Student: What surface does this nanobody cover on the damage-inducible protein DinB from Bacteroidota?

Target: MIKKALLGEFLHEAENTRKILKAIPDSALDWKPSEKNWTTGQLASHIAEVYNWYEPTFNQDTFDMGAYKYDKGDISKTENILAKFEENVANAQKALENSDENTYFNEWKMEMNGNILFPPSPKIQVIRGFLYNHLYHHRGELVVYLRSTGNKVPGLYGPTADDKI

Starting binder: QVQLQESGGGLVQAGGSLRLSCAGSGRTFRNFVMAWFRQAPGKEREFVSSIYVKDGRTVYRDSVKGRFTIARDNAANAVYLQMNSLKPEDTAVYYCAALDLMRFEMYWGQGTQVTVSS

This is the structural model for those sequences.
């Protein structure tokens, strides 16, 4: 079943995301590769925020961009980013568990004050691209940030050069 | 930082045509929705058209369907609004907007005036 597979992937990959977020020392949070990039703290906070998108994506057919609010909190400490991550992941898990997989092929759209801004798309494609692949993309960037700041990278899919075997 | 620059506005007689351009800089717009909004004097800003840059899917306000065409030029990092069969009711300042779907951030241009005379 699609829902069971998505939940299994979610649980496994949320643990991987937790590992890499925990690896960020506070001293790395203000670093950025260039003026055109997020800082480490901004990137990590964004990764945590994507989990807030699970409920409107799984359990709604329309997202109102005009009503969306993003509260980063204090991103100057990894512990604050982790606290947001844990809250958001718990809510995302419940949203997924409570979702109706019979709706996964319904159309999903994004609006701005009652006007369609993003064309209707099958919800399952939005779930895959906007939530799952999106998280993995940013998490891959965060690995590069950790390496670039001289920090160890945890083994997500197997040992790294930093791990003992 | 994302910056948007509109051009191509002006004065045109009813039934005429204009082509608006919106050039983007700061980042490539692959995962952006690019949109045109307009605001007539004393009215609220209203949606006109949008395009999802990645796959080219478009949305139009009903009152402009069949008259306006939004198009992208990914090589130029730009979008265009071809406005045909213009009416006096289309008179407004036209704003380019960019929605970054990866960051959920929206950026606005400065606007370009379109005036359609009777």
């Amino acid at each position: 079943m699609i829902k069971k597979a998505l939940l299994g992937e979610f649980l496994h990959e949320a643990e991987n995301t937790r590992k890499i977020l925990k690896a960020i020392p506070d001293s790395a949070l203000d670093w950025k590769p260039s003026e055109k990039n997020w800082t480490t703290g901004q990137l990590a906070s964004h990764i945590a925020e994507v989990y807030n998108w699970y409920e409107p994506t799984f359990n709604q057919d329309t997202f109102d961009m005009g009503a969306y609010k993003y509260d980063k909190g204090d991103i100057s400490k990894t512990e604050n980013i982790l606290a947001k991550f844990e809250e958001n992941v718990a809510n995302a898990q419940k949203a997924l568990e409570n979702s109706d997989e019979n709706t996964y092929f319904n159309e999903w759209k994004m609006e701005m004050n009652g006007n369609i801004l993003f064309p209707p798309s099958p919800k399952i494609q939005v779930i895959r691209g906007f939530l799952y692949n999106h998280l993995y993309h940013h998490r891959g960037e965060l690995v590069v940030y950790l390496r670039s700041t001289g920090n160890k990278v945890p083994g997500l899919y197997g040992p790294t050069a930093d791990d003992k075997i | 930082q994302v910056q948007l620059q509109e051009s191509g506005g002006g004065l045109v007689q009813a039934g005429g045509s204009l082509r608006l351009s919106c050039a983007g800089s700061g980042r490539t717009f692959r995962n952006f929705v690019m949109a045109w909004f307009r605001q007539a004097p004393g009215k609220e800003r209203e949606f006109v058209s949008s395009i999802y840059v990645k796959d080219g899917r478009t949305v139009y306000r009903d009152s402009v369907k069949g008259r306006f065409t939004i198009a992208r030029d990914n090589a130029a990092n730009a979008v265009y609004l071809q406005m045909n069969s213009l009416k006096p009711e289309d008179t407004a300042v036209y704003y380019c907007a960019a929605l970054d779907l990866m960051r959920f951030e929206m950026y606005w241009g400065q606007g370009t005036q379109v005036t359609v005379s009777s």

Tutor: A largely hydrophobic patch of helices, strands and loops, rich in aromatic residues and methionines. All structures and binding changes here are a computer model's predictions, not observations. Numbering runs sequentially along each chain, without an antibody scheme.

Student: The first design combines G26L and F104W. Gly26 in CDR1 only grazes target Lys36, while Phe104 in CDR3 sits among target Trp53, Phe63, Met65, Tyr68, Met110 and Phe130. What happens?

Tutor: Predicted affinity rises sharply, and this becomes the working design. Leu26 makes no lasting contact. Trp104 loses Phe130, keeps the other partners and adds target Pro56 and Trp108. Its larger ring probably fills the pocket better, though the swaps aren't separated.

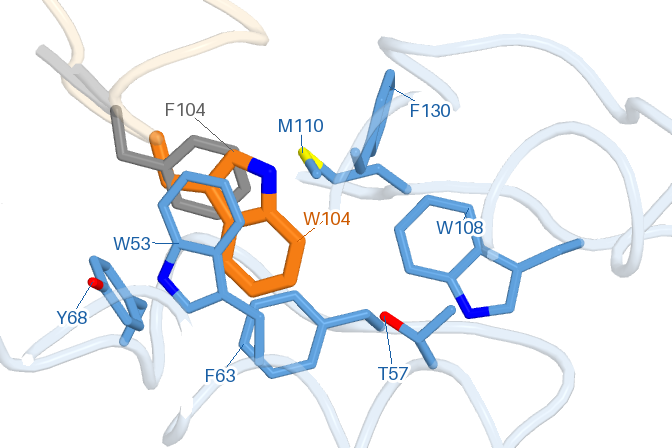
F104W amid target Trp53, Phe63 and Trp108, with the old side chain gray, the new one orange and target residues blue. Here and below, any dashes link polar atoms that lie close in one sampled model; only those that persist from model to model count as bonds in the text.

Student: What about R57A with W104R? Arg57 in CDR2 lies against target Pro119 and hydrogen-bonds to Ser121 and the Pro120 backbone. Trp104 occupies that aromatic pocket.

Tutor: Predicted affinity falls steeply. Ala57 still touches Pro119 but loses the hydrogen bonds, and Arg104 misses target Pro56 and Trp108. Both the missing bonds and a charge in greasy surroundings could contribute.

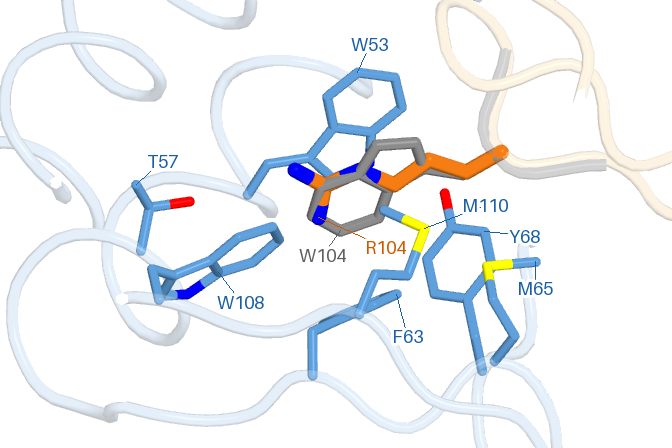
W104R among target Trp53, Phe63, Tyr68 and Trp108.

Student: And W104F in the pocket with M106F, where CDR3's Met106 touches target Leu117?

Tutor: There is a large fall in predicted affinity. Phe106 meets target Met112 instead, and Phe104 gives up target Pro56 and Trp108 while regaining Phe130. A less completely filled pocket may be responsible, but Phe106 could share the blame.

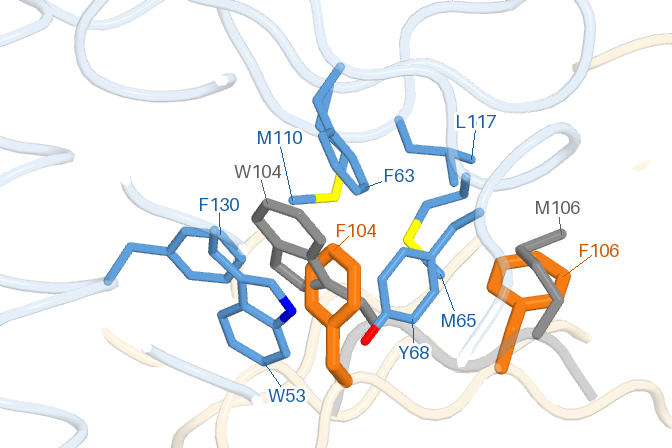
W104F and M106F with target Trp53, Met110, Leu117 and Phe130.

Student: Ser50 in CDR2 hydrogen-bonds to the backbone of target Ile116, and Met106 rests on target Leu117. How does S50R with M106I fare?

Tutor: Predicted affinity falls a long way. The binder can't be placed reliably, so its new contacts are unknown. Arginine may be too long for a position so near the target's backbone.

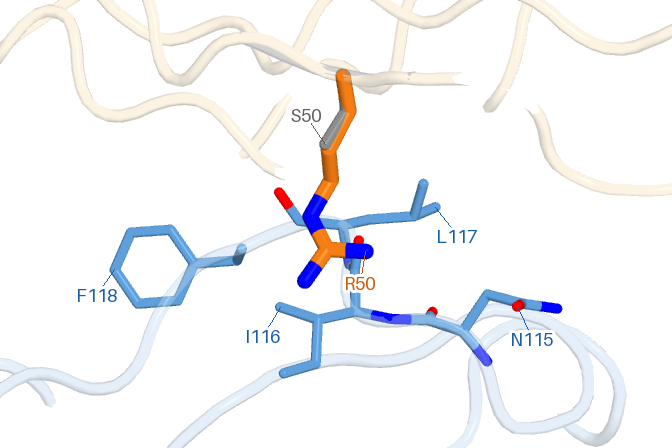
S50R laid onto the earlier pose, beside target Asn115, Ile116, Leu117 and Phe118.

Student: R57L and R103L replace two arginines, one on the target's Pro119 loop and one in CDR3 against target Trp38. What follows?

Tutor: A steep fall in predicted affinity, with no dependable pose. Leucine can't reproduce Arg57's hydrogen bonds or arginine's attraction to an aromatic face, so either swap might hurt.

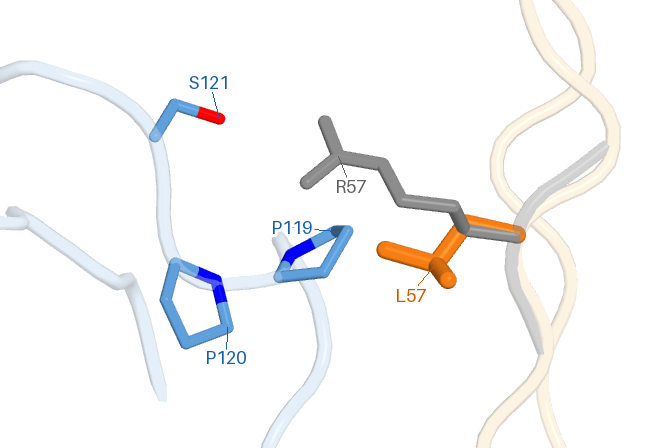
R57L laid onto the earlier pose, near target Pro119, Pro120 and Ser121.

Student: What does K54G do? Lys54 in CDR2 has no stable contact with the target.

Tutor: Predicted affinity stays about level, and the working design keeps lysine. Glycine finds no partner either, suggesting that this side chain contributes little.

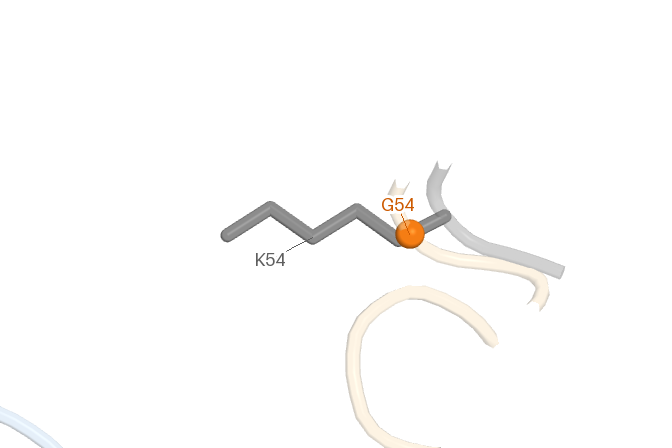
K54G, with no target residue near enough to draw.

Student: Suppose Arg103, on target Trp38, and Trp104, in the pocket, change through R103F and W104Y?

Tutor: Predicted affinity falls heavily, and the binding arrangement is uncertain. Tyrosine may put a hydroxyl where it lacks a partner, or losing Arg103 may matter.

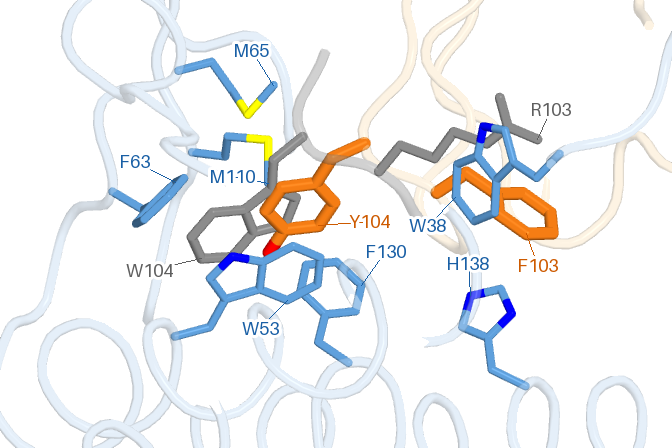
W104Y and R103F with target Trp38, Trp53, Phe63 and His138.

Student: How about S50A with L99F? Ser50 bonds to the target's Ile116 backbone, and Leu99 in CDR3 touches target Met65, Met110 and Leu117.

Tutor: This pair brings a large fall in predicted affinity, and no trustworthy pose emerges. Alanine lacks the bonding hydroxyl, and phenylalanine might crowd the space that leucine fits.

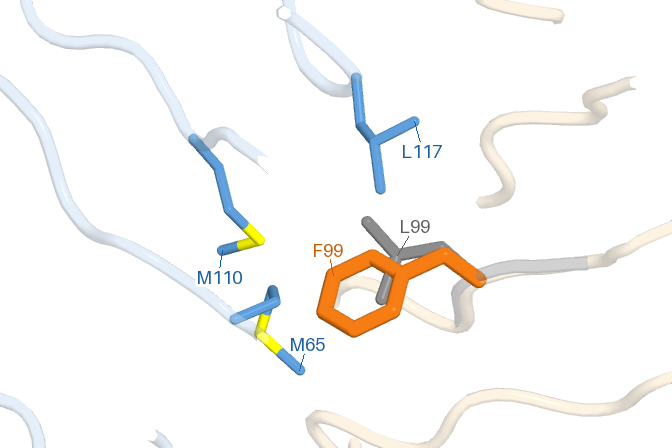
L99F laid onto the earlier pose, against target Met65, Met110 and Leu117.

Student: And L99F with W104F, changing those same Leu99 and pocket contacts while keeping Ser50?

Tutor: Predicted affinity again falls sharply. Phe99 retains leucine's partners, but Phe104 lacks target Pro56 and Trp108, and the binder's framework residues Phe37 and Phe47 come off target Leu117. The smaller ring at 104 is a plausible cause, without clearing Phe99.

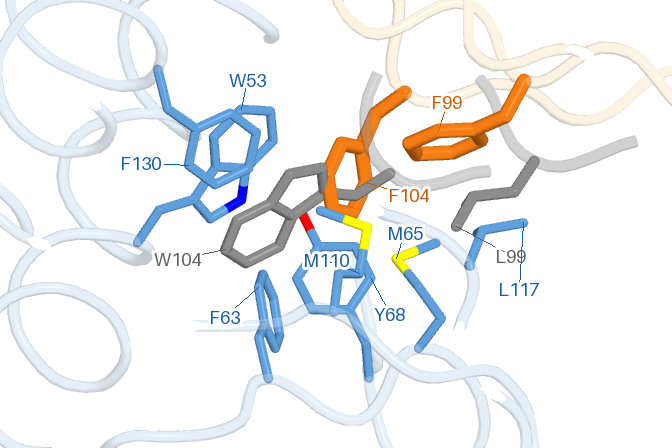
W104F and L99F with target Trp53, Met65, Met110 and Leu117.

Student: What comes of R57K with L99P? Arg57 holds the target's Pro119 loop, and Leu99 lies on its Met65, Met110 and Leu117.

Tutor: Predicted affinity falls far below the working design's. The binder sits differently, with Lys57 forming a salt bridge to target Glu107 and Pro99 touching target Phe118 and Pro119. Proline restricts the backbone and may reshape CDR3.

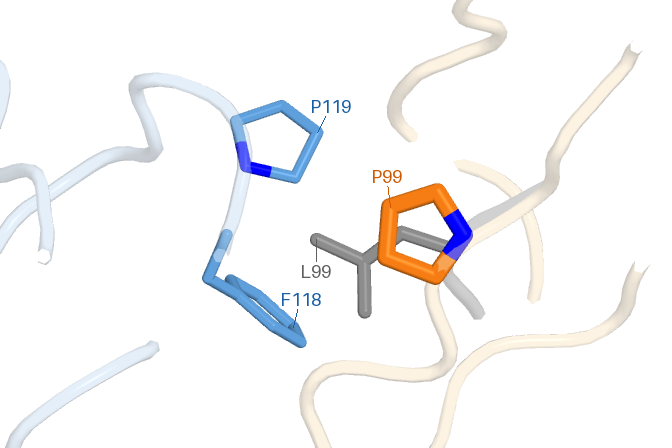
L99P near target Phe118 and Pro119, with the old binder laid onto the new pose.

Student: What if R57Q alone changes the residue touching target Pro119, Pro120 and Ser121?

Tutor: That single swap makes predicted affinity fall steeply and leaves the pose unresolved. Glutamine can hydrogen-bond, but it is shorter and neutral, so arginine's reach or its flat, charged tip probably matters. Losing them could also account for the other falls involving Arg57.

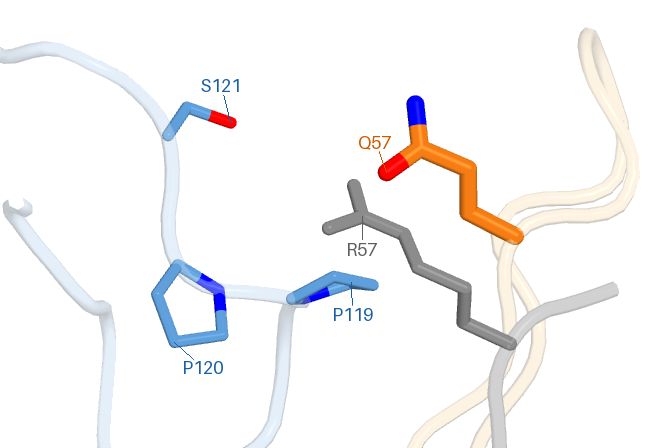
R57Q beside target Pro119, Pro120 and Ser121.

Student: And T28N? Thr28 in CDR1 has no persistent target contact.

Tutor: Predicted affinity rises, and Asn28 joins Leu26 and Trp104 in the working design. It has no steady partner either, so the contacts don't explain the gain.

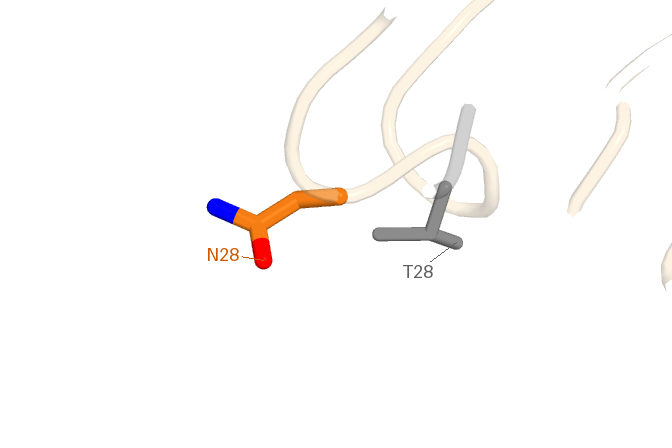
T28N, with the old binder laid onto the new pose and no target residue near enough to draw.

Student: How do R57I and R103T fare, replacing the arginines on the target's Pro119 loop and Trp38?

Tutor: Predicted affinity falls greatly, with no reliable placement. These short, branched side chains probably can't span the same distances. Since losing Arg57 may suffice, this says little about Arg103 itself.

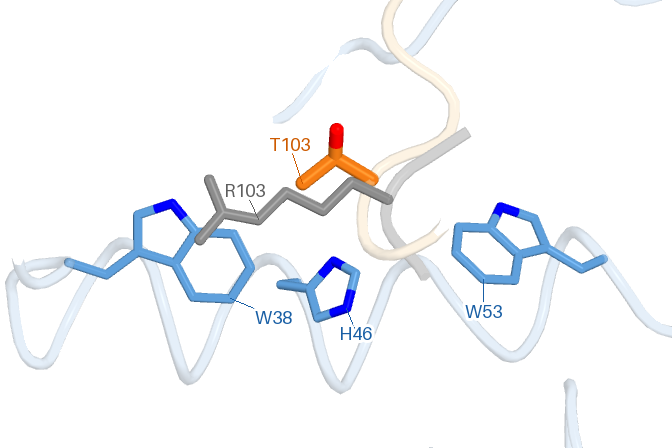
R103T with target Trp38, His46 and Trp53.

Student: What about V59F with L101V? Val59 in CDR2 touches target Ile116, and Leu101 in CDR3 touches target Met110, Phe118 and Phe130.

Tutor: The result is a rise in predicted affinity, and both swaps enter the working design. Phe59 spans target Ile116 and Pro119, while Val101 keeps Phe118 and Phe130 but loses Met110. Binder Met102 also loses its backbone hydrogen bond to target His46. Broader packing by Phe59 may outweigh these losses, though neither swap is tested alone.

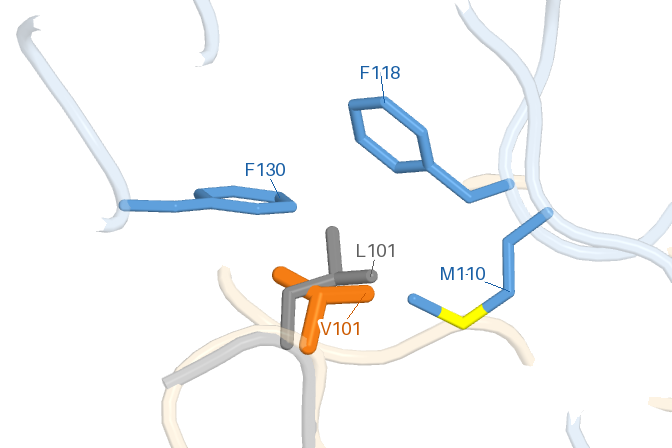
L101V beside target Met110, Phe118 and Phe130.

Student: And V101L with W104F? Val101 touches target Phe118 and Phe130, and Trp104 now reaches Phe130 as well as its earlier pocket partners.

Tutor: Predicted affinity falls sharply. Leu101 touches only Phe130, and Phe104 again misses target Pro56 and Trp108. Every return to Phe104 fares much worse, which suggests the pocket prefers tryptophan, although another swap always accompanies it.

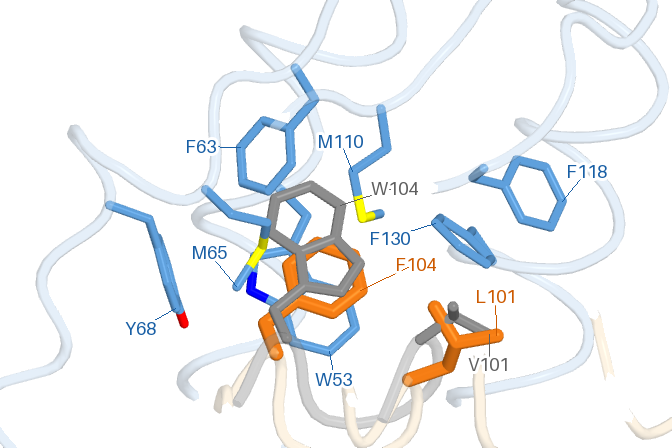
W104F and V101L with target Trp53, Met110, Phe118 and Phe130.

Student: Which design is best overall?

Tutor: The one carrying G26L, T28N, V59F, L101V and F104W. Its predicted affinity is far above the starting binder's, and its interface is modelled with confidence.

Final binder: QVQLQESGGGLVQAGGSLRLSCAGSLRNFRNFVMAWFRQAPGKEREFVSSIYVKDGRTFYRDSVKGRFTIARDNAANAVYLQMNSLKPEDTAVYYCAALDVMRWEMYWGQGTQVTVSS

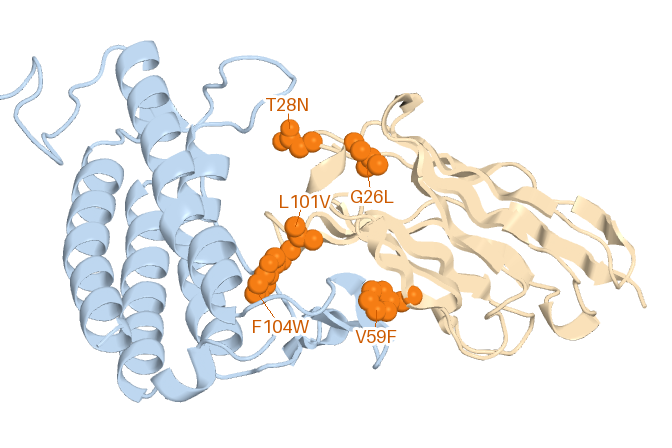
The whole final complex, with the target pale blue, the binder pale orange and side chains that differ from the start as orange spheres.

Student: So what does this target want from a binder?

Tutor: The predictions favor broad hydrophobic packing, with tryptophan at binder position 104 in the pocket lined by target Trp53, Pro56, Phe63 and Trp108. Nearby, the best design uses aliphatic Leu99 and Val101, with Met102 against target Phe130 and His134. Binder Val33, Tyr52, Phe59 and Met106 cover the target's stretch from Ile116 to Pro119.

Among polar contacts, the clearest preference is for Arg57, which rests on target Pro119 and bonds to the Pro120 backbone. Small Ser50 at the target's Ile116 backbone and Arg103 on target Trp38 also look worth keeping, though that evidence comes from paired swaps.

The predictions disfavor replacing Arg57 and, less directly, a smaller ring or a charge at 104, phenylalanine or proline at 99, and phenylalanine or isoleucine at 106.